Biochemist: The target is the YCII-related domain-containing protein from Dyadobacter sp. UC 10, and the binder is a nanobody. Both chains are numbered sequentially as shown.

Target sequence: MSMKKYLVLYKAPVGANKQMEGATAEQQVEGMKAWMDWAQKCGGRLVDMGQPLANGLSLSSTGSSSAHSQIAGFSILQVADMHEAESLMQGHPHLAWNAECRIELHETQPVPGM

Starting nanobody: QVQLQESGGGLVQPGGSLRLSCIASGRTSSIGATGWFRQVPGKERTFVSGIDWSDGKTYYVNSVKGRFTISRDRAKNTVYLQMNSLKPEDTAVYYCAALDKRSGLPYWGQGTQVTVSS

All structures and binding effects we discuss are computed predictions; none has been measured.

Biochemist: The first mutant is Lys101Phe/Gly104Val/Pro106Leu, all in CDR3. In the start, the backbones of Lys101 and Gly104 hydrogen-bond to the target's Trp97 and Trp35, and Pro106 rests against Trp35. After these substitutions, is predicted binding to the target going down?

Structural biologist: Yes, it goes down, and by a large margin in the predictions. The model no longer places the three new side chains reliably, so there are no new contacts to read. One plausible reason is bulk: Phe101 and Val104 are large or branched where the backbone had been making the contacts. The starting design is kept.

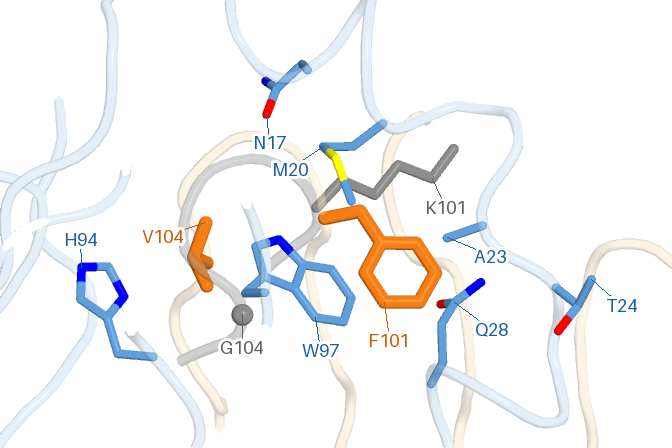
Close-up of Lys101Phe and Gly104Val laid onto the earlier design's pose, with old side chains gray, new ones orange and target residues, including Gln28, His94 and Trp97, blue. Throughout, dashed lines are the polar contacts of just the one model drawn; the discussion ignores those that don't recur across predictions.

Biochemist: Next, Ser103Thr/Gly104Ser/Pro106Leu, again from the start. The backbone of Ser103 hydrogen-bonds to the target's His94; Gly104 and Pro106 both meet Trp35, as before. Before I put it on the order sheet, does it hurt predicted binding?

Structural biologist: No, it is predicted to help, and it becomes the best design so far. Thr103 keeps its backbone bond and now touches the target's Ala12 and Ala72. Ser104 keeps the bond to Trp35, adds one to His94 and touches Trp97. Leu106 reaches Met32 as well as Trp35. Some contacts made by Asp100 and Arg102 disappear. The likely gain is a better mix of small polar and greasy contacts, though the three substitutions can't be credited separately. Pro106Leu was also in the failed trio, so it is not enough to ruin a design.

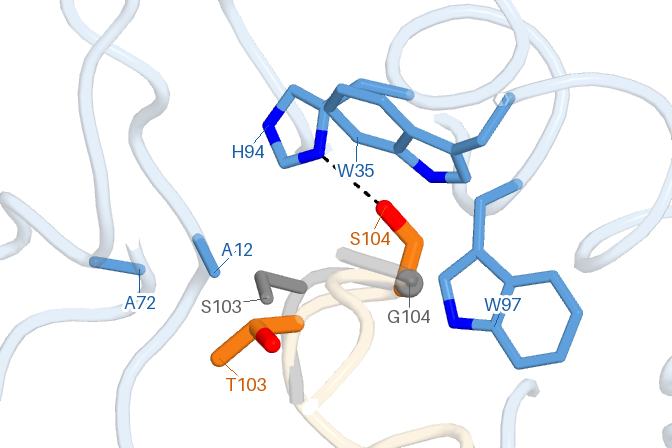
Close-up of Ser103Thr and Gly104Ser beside the target's Ala12, Trp35, Ala72, His94 and Trp97.

Biochemist: Now a single substitution on that new design: Leu106Phe. Leu106 in CDR3 lies against the target's Met32 and Trp35. Can this mutant out-bind the best design so far?

Structural biologist: No, it falls far short in the predictions. The modelled position of Phe106 can't be trusted, so the contacts don't tell us why. Phenylalanine is bigger than leucine, and a lack of room is a reasonable guess. Leu106 stays.

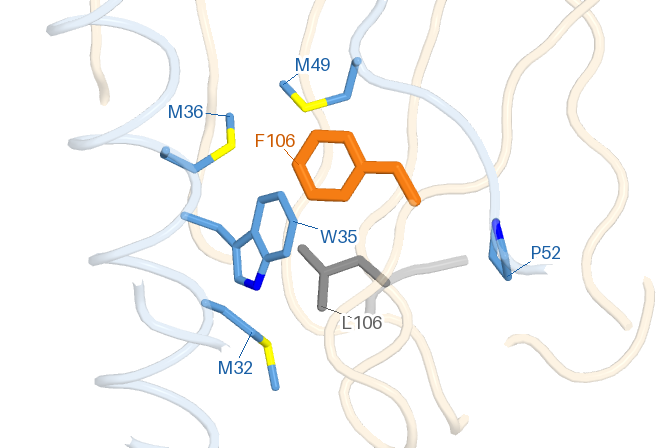
Close-up of Leu106Phe near the target's Met32, Trp35 and Met36.

Biochemist: Tyr59Lys/Ser104Phe pairs CDR2 with CDR3. Tyr59 touches the target's Ala25, Glu26 and Val29 and hydrogen-bonds to the backbone of Glu26. Ser104 bonds to Trp35 and His94 and touches Trp97. How would you characterise the predicted outcome?

Structural biologist: Badly impaired binding, by prediction. Lys59 does form a salt bridge with the target's Glu30 and touches Val29, but it gives up Ala25 and Glu26. Phe104 keeps the backbone bond to Trp35 and the contact with Trp97, yet loses the bond to His94. Ala33 also loses its backbone bond to Gln28. The new charge pair apparently doesn't repay those losses, but the pair doesn't show which substitution costs more. Neither is carried forward.

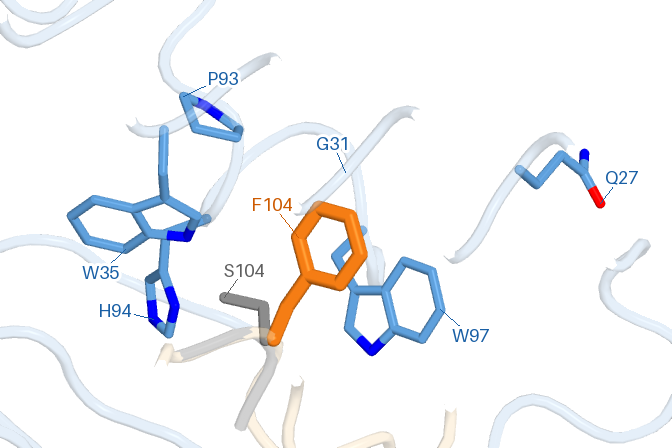
Close-up of Ser104Phe near the target's Trp35, His94 and Trp97.

Biochemist: Leu99Phe, alone, in CDR3. Leu99 touches the target's Gln28, Met32 and Trp97. After this substitution, is predicted binding going down?

Structural biologist: No, it goes up, and Phe99 joins the best design so far. It holds all three of those contacts and adds Gly31. The larger aromatic ring probably covers more of this mostly greasy patch. That seems to outweigh two contacts lost elsewhere, Arg102 with Met20 and Leu105 with Gly73.

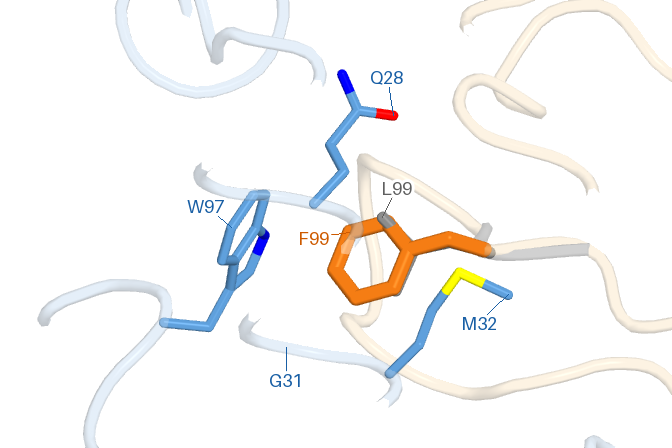
Close-up of Leu99Phe beside the target's Gln28, Gly31, Met32 and Trp97.

Biochemist: Gly35Ser, in CDR1. Gly35 sits close to the target's Met32 but makes hardly any contact. Does the substitution hurt predicted binding?

Structural biologist: Yes, predicted binding suffers plainly, though not catastrophically. Ser35 now makes proper contact with Met32, and Arg102 regains Met20. On contacts alone this should look favorable, so they don't explain the loss. Gly35 remains for now.

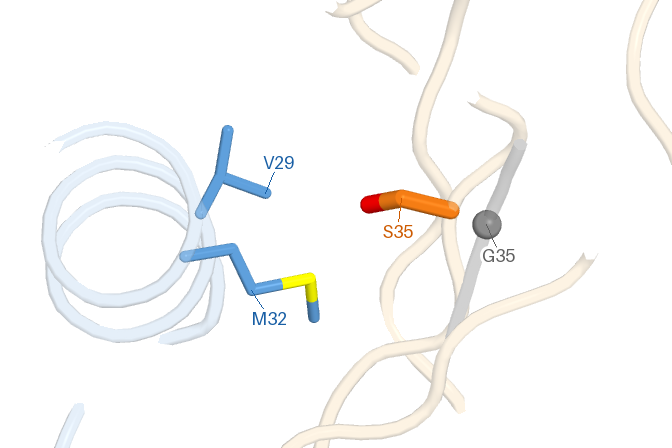
Close-up of Gly35Ser beside the target's Val29 and Met32.

Biochemist: Gly32Asn/Arg102Ile/Leu105Phe covers CDR1 and CDR3. Gly32 only grazes the target's Gln28. Arg102 hydrogen-bonds to the backbone of Pro13 and touches Gly15, while Leu105 is in contact with Tyr10, Trp35, Pro52 and Ala72. Can this mutant out-bind the best design so far?

Structural biologist: No, it is predicted to fall far behind. Asn32 still only grazes Gln28. Ile102 touches Gly15, Ala16 and Asn17, but has no side-chain hydrogen bond to offer Pro13. Phe105 trades Ala72 for Gln51 and Gly73. Losing the arginine's polar anchor may matter, but the trio doesn't isolate it. All three substitutions are dropped.

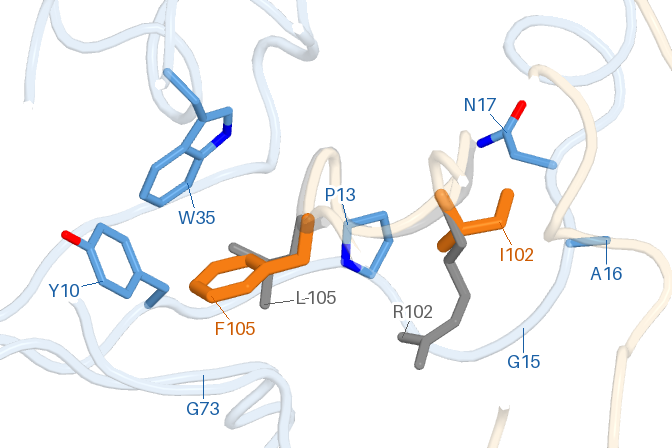
Close-up of Leu105Phe and Arg102Ile near the target's Tyr10, Pro13, Gly15 and Trp35.

Biochemist: Phe99Arg, by itself. Phe99 touches the target's Gln28, Gly31, Met32 and Trp97. How does this one come out?

Structural biologist: Severely impaired binding, in the predictions. The model gives no dependable placement for Arg99. The likely reason is that a charged side chain is a poor replacement for an aromatic one against Met32 and Trp97. Phe99 stays.

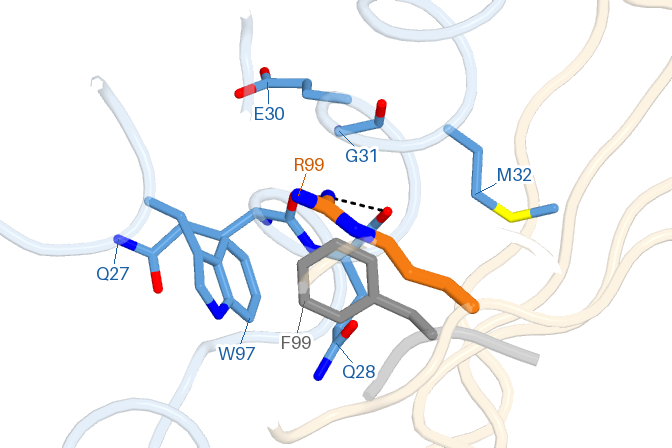
Close-up of Phe99Arg near the target's Gln28, Met32 and Trp97.

Biochemist: Tyr59Met/Arg102Val/Leu105Phe. In the current design Tyr59 touches the target's Glu26 and Val29; Arg102 bonds to the Pro13 backbone, and Leu105 sits on Tyr10, Trp35, Pro52 and Ala72. Is predicted binding going down?

Structural biologist: Yes, a long way down. Met59 actually adds Ala25, and the nanobody's Lys57 gains a salt bridge with the target's Glu26. Phe105 again swaps Ala72 for Gln51 and Gly73. Val102, however, has only weak, scattered contacts and no bond to Pro13. As with Ile102, a greasy side chain can't replace arginine's hydrogen bond, which may be part of the cost. Phe105 is common to both failures, so it is equally suspect. Nothing is carried forward.

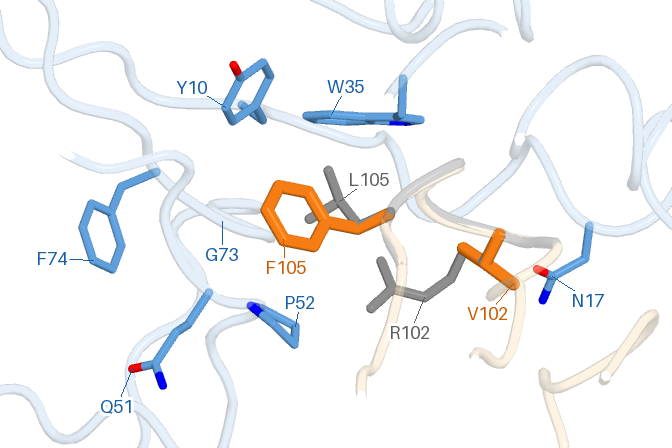
Close-up of Leu105Phe and Arg102Val near the target's Tyr10, Trp35, Pro52 and Gly73.

Biochemist: Ser104Leu/Leu105Ile/Tyr107Trp, all in CDR3. Ser104 bonds to the target's Trp35 and His94, Leu105 has the contacts just described, and Tyr107 touches Pro52. Before I order it, does it hurt predicted binding?

Structural biologist: Yes, binding is predicted to suffer heavily. None of the three new side chains has a trustworthy position, so the contacts can't assign blame. Leu104 would lack the serine's hydroxyl, which is one possible cost. The best design so far is unchanged.

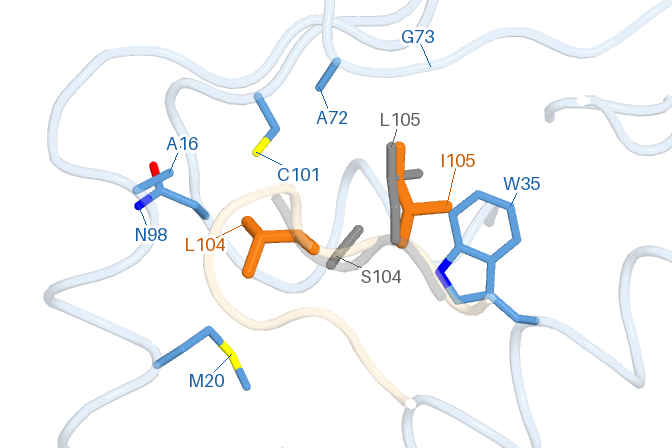
Close-up of Leu105Ile and Ser104Leu near the target's Met20, Trp35, Ala72 and Gly73.

Biochemist: Leu105Phe/Leu106Ile/Tyr107Phe changes three neighbors. Leu105 and Tyr107 are as before, and Leu106 touches the target's Met32 and Trp35. Can it out-bind the best design so far?

Structural biologist: No, it falls far short by prediction. The model loses its grip on this stretch too, leaving no reliable contacts. All three new residues are hydrophobic, so greasiness alone evidently isn't enough; shape may matter here. The original three residues stay.

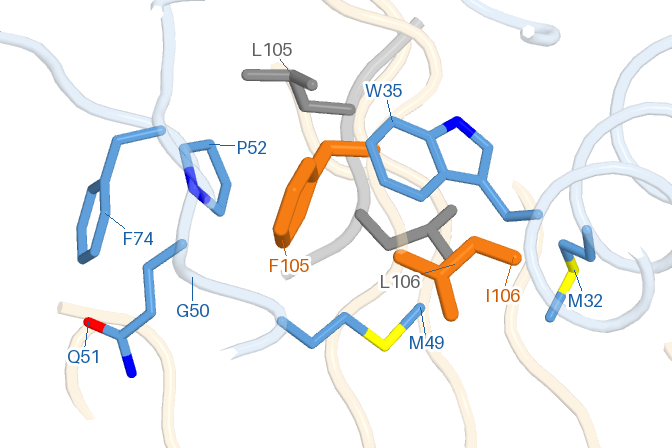
Close-up of Leu105Phe and Leu106Ile near the target's Met32, Trp35 and Pro52.

Biochemist: Arg102Trp/Ser104Phe. Arg102 hydrogen-bonds to the target's Pro13 backbone and touches Gly15; Ser104 bonds to Trp35 and His94 and touches Trp97. What is the predicted outcome?

Structural biologist: Strongly impaired binding. Neither aromatic residue is placed with confidence. Two bulky rings replace two polar side chains, a plausible source of trouble, but their effects can't be separated. Arg102 and Ser104 are retained.

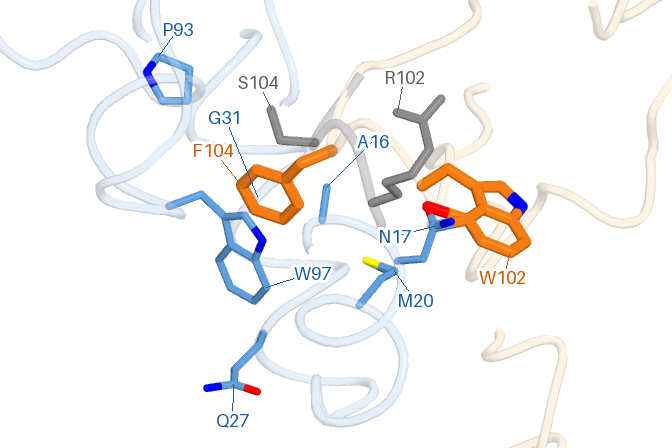
Close-up of Ser104Phe and Arg102Trp near the target's Asn17, Met20 and Trp97.

Biochemist: Gly35Ser returns, now with Tyr59Leu. Gly35 barely meets the target's Met32, and Tyr59 touches Glu26 and Val29. After this double substitution, is predicted binding going down?

Structural biologist: No, it goes up, and both substitutions enter the best design so far. Ser35 touches Met32, as it did alone. Leu59 touches Ala25 and Glu26, and the nanobody's Lys57 now contacts Ala25 and forms a salt bridge with Glu26. Since Gly35Ser alone was worse, Tyr59Leu must be what lifts the prediction in this pairing. A smaller residue at 59 may leave Lys57 better able to engage Glu26. Tyr59Leu without Ser35 remains untested.

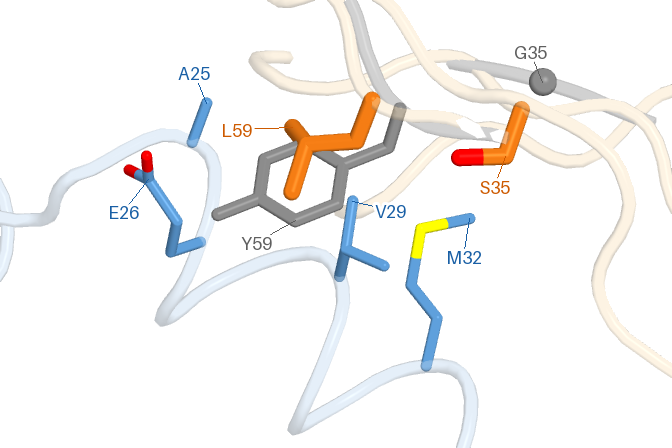
Close-up of Tyr59Leu and Gly35Ser beside the target's Ala25, Glu26, Val29 and Met32.

Biochemist: Lys57Pro/Phe99Ser/Leu105Ile. Lys57 has that contact with the target's Ala25 and salt bridge with Glu26. Phe99 covers Gln28, Gly31, Met32 and Trp97, and Leu105 touches Tyr10, Trp35, Pro52 and Ala72. Does this mutant hurt predicted binding?

Structural biologist: Yes, very badly. Pro57 still touches Ala25 but can't form a salt bridge. Ser99 keeps only Met32, while Ile105 retains all the contacts of Leu105. The lost charge pair and lost aromatic surface are the likeliest causes, though they arrive together. The previous design stands.

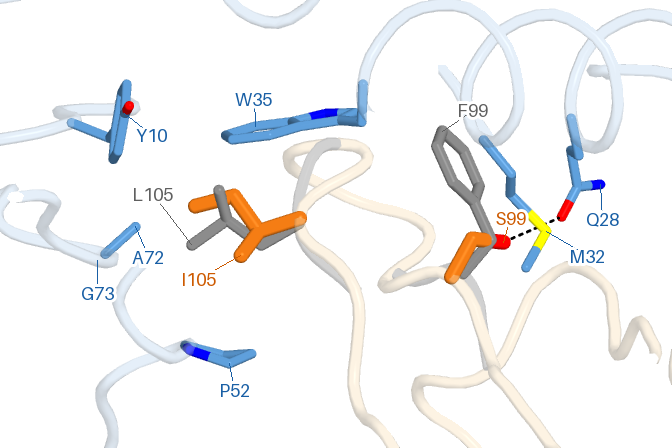
Close-up of Leu105Ile and Phe99Ser near the target's Tyr10, Met32, Trp35 and Pro52.

Biochemist: Tyr107Phe, this time alone. Tyr107 touches the target's Pro52. Can the mutant out-bind the best design so far?

Structural biologist: No, it essentially ties in the predictions. Phe107 makes the same contact with Pro52, so the ring probably does the work and the hydroxyl adds little. Tyr107 is kept. This also makes Tyr107Phe an unlikely main culprit in the earlier failed trio.

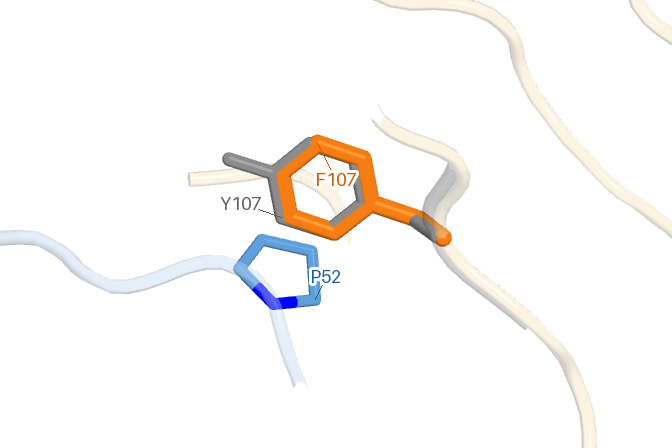
Close-up of Tyr107Phe beside the target's Pro52.

Biochemist: Phe99Leu/Ser104Gly. Phe99 covers the target's Gln28, Gly31, Met32 and Trp97, while Ser104 bonds to Trp35 and His94 and touches Trp97. How would you characterise the result?

Structural biologist: Impaired binding, a plain predicted loss but not a collapse. Leu99 gives up Gly31. Gly104 keeps its backbone bond to Trp35 but loses the bond to His94 and the contact with Trp97. Less aromatic surface and one fewer polar contact would fit the result. Neither substitution is adopted.

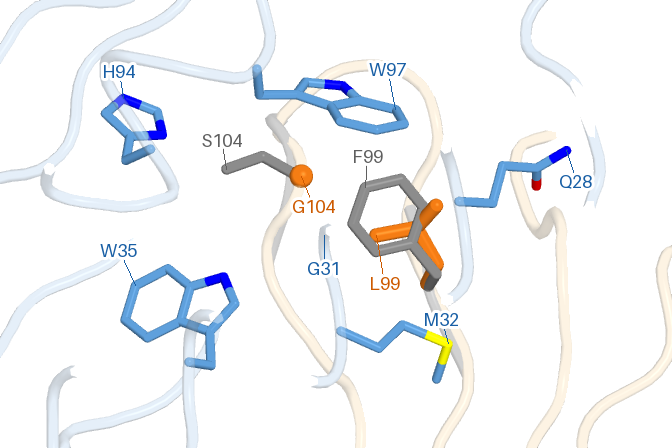
Close-up of Phe99Leu and Ser104Gly near the target's Gln28, Met32, His94 and Trp97.

Biochemist: So which design stands at the end?

Structural biologist: The Gly35Ser/Tyr59Leu mutant, which also carries Leu99Phe, Ser103Thr, Gly104Ser and Pro106Leu. It is predicted to be far better than the start.

Final nanobody: QVQLQESGGGLVQPGGSLRLSCIASGRTSSIGATSWFRQVPGKERTFVSGIDWSDGKTLYVNSVKGRFTISRDRAKNTVYLQMNSLKPEDTAVYYCAAFDKRTSLLYWGQGTQVTVSS

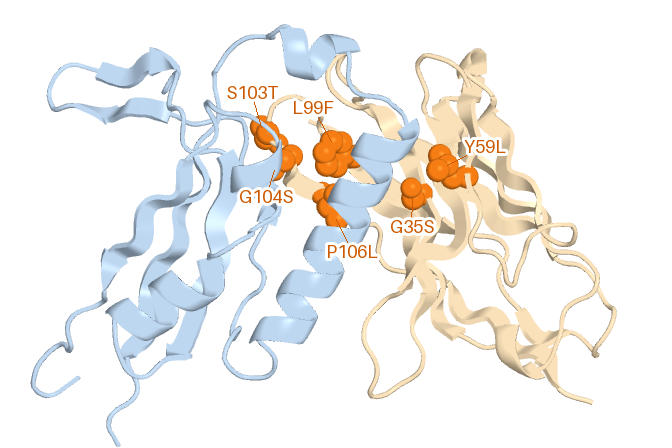
The whole final complex, target pale blue and nanobody pale orange, with side chains that differ from the start as orange spheres.

Biochemist: What does this target want from a binder?

Structural biologist: Mostly a well-fitted CDR3, as far as the predictions go. At 99 they favor a large aromatic against the target's Met32 and Trp97: phenylalanine beats leucine, and arginine fails badly. At 104 they favor a small polar residue. Serine reaches His94, while valine, leucine and phenylalanine appear only in mutants that fail badly, always with other substitutions.

At 106, leucine suits Met32 and Trp35, and phenylalanine alone is very costly. Leucine at 105 is the safe choice, since every mutant with phenylalanine or isoleucine there does far worse, though never in isolation. Position 107 needs an aromatic ring against Pro52; tyrosine and phenylalanine look equivalent.

Arginine at 102 is worth keeping for its bond to the Pro13 backbone. Isoleucine, valine and tryptophan all coincide with large losses, again in combinations. In CDR2, leucine at 59 beside lysine at 57 suits Ala25 and Glu26. Serine at 35 is favored only in that company; by itself it hurts.

The things to avoid are charge at 99, bulk at 104 and the assumption that more contacts mean better binding. Several mutants gain contacts and are still predicted to be worse.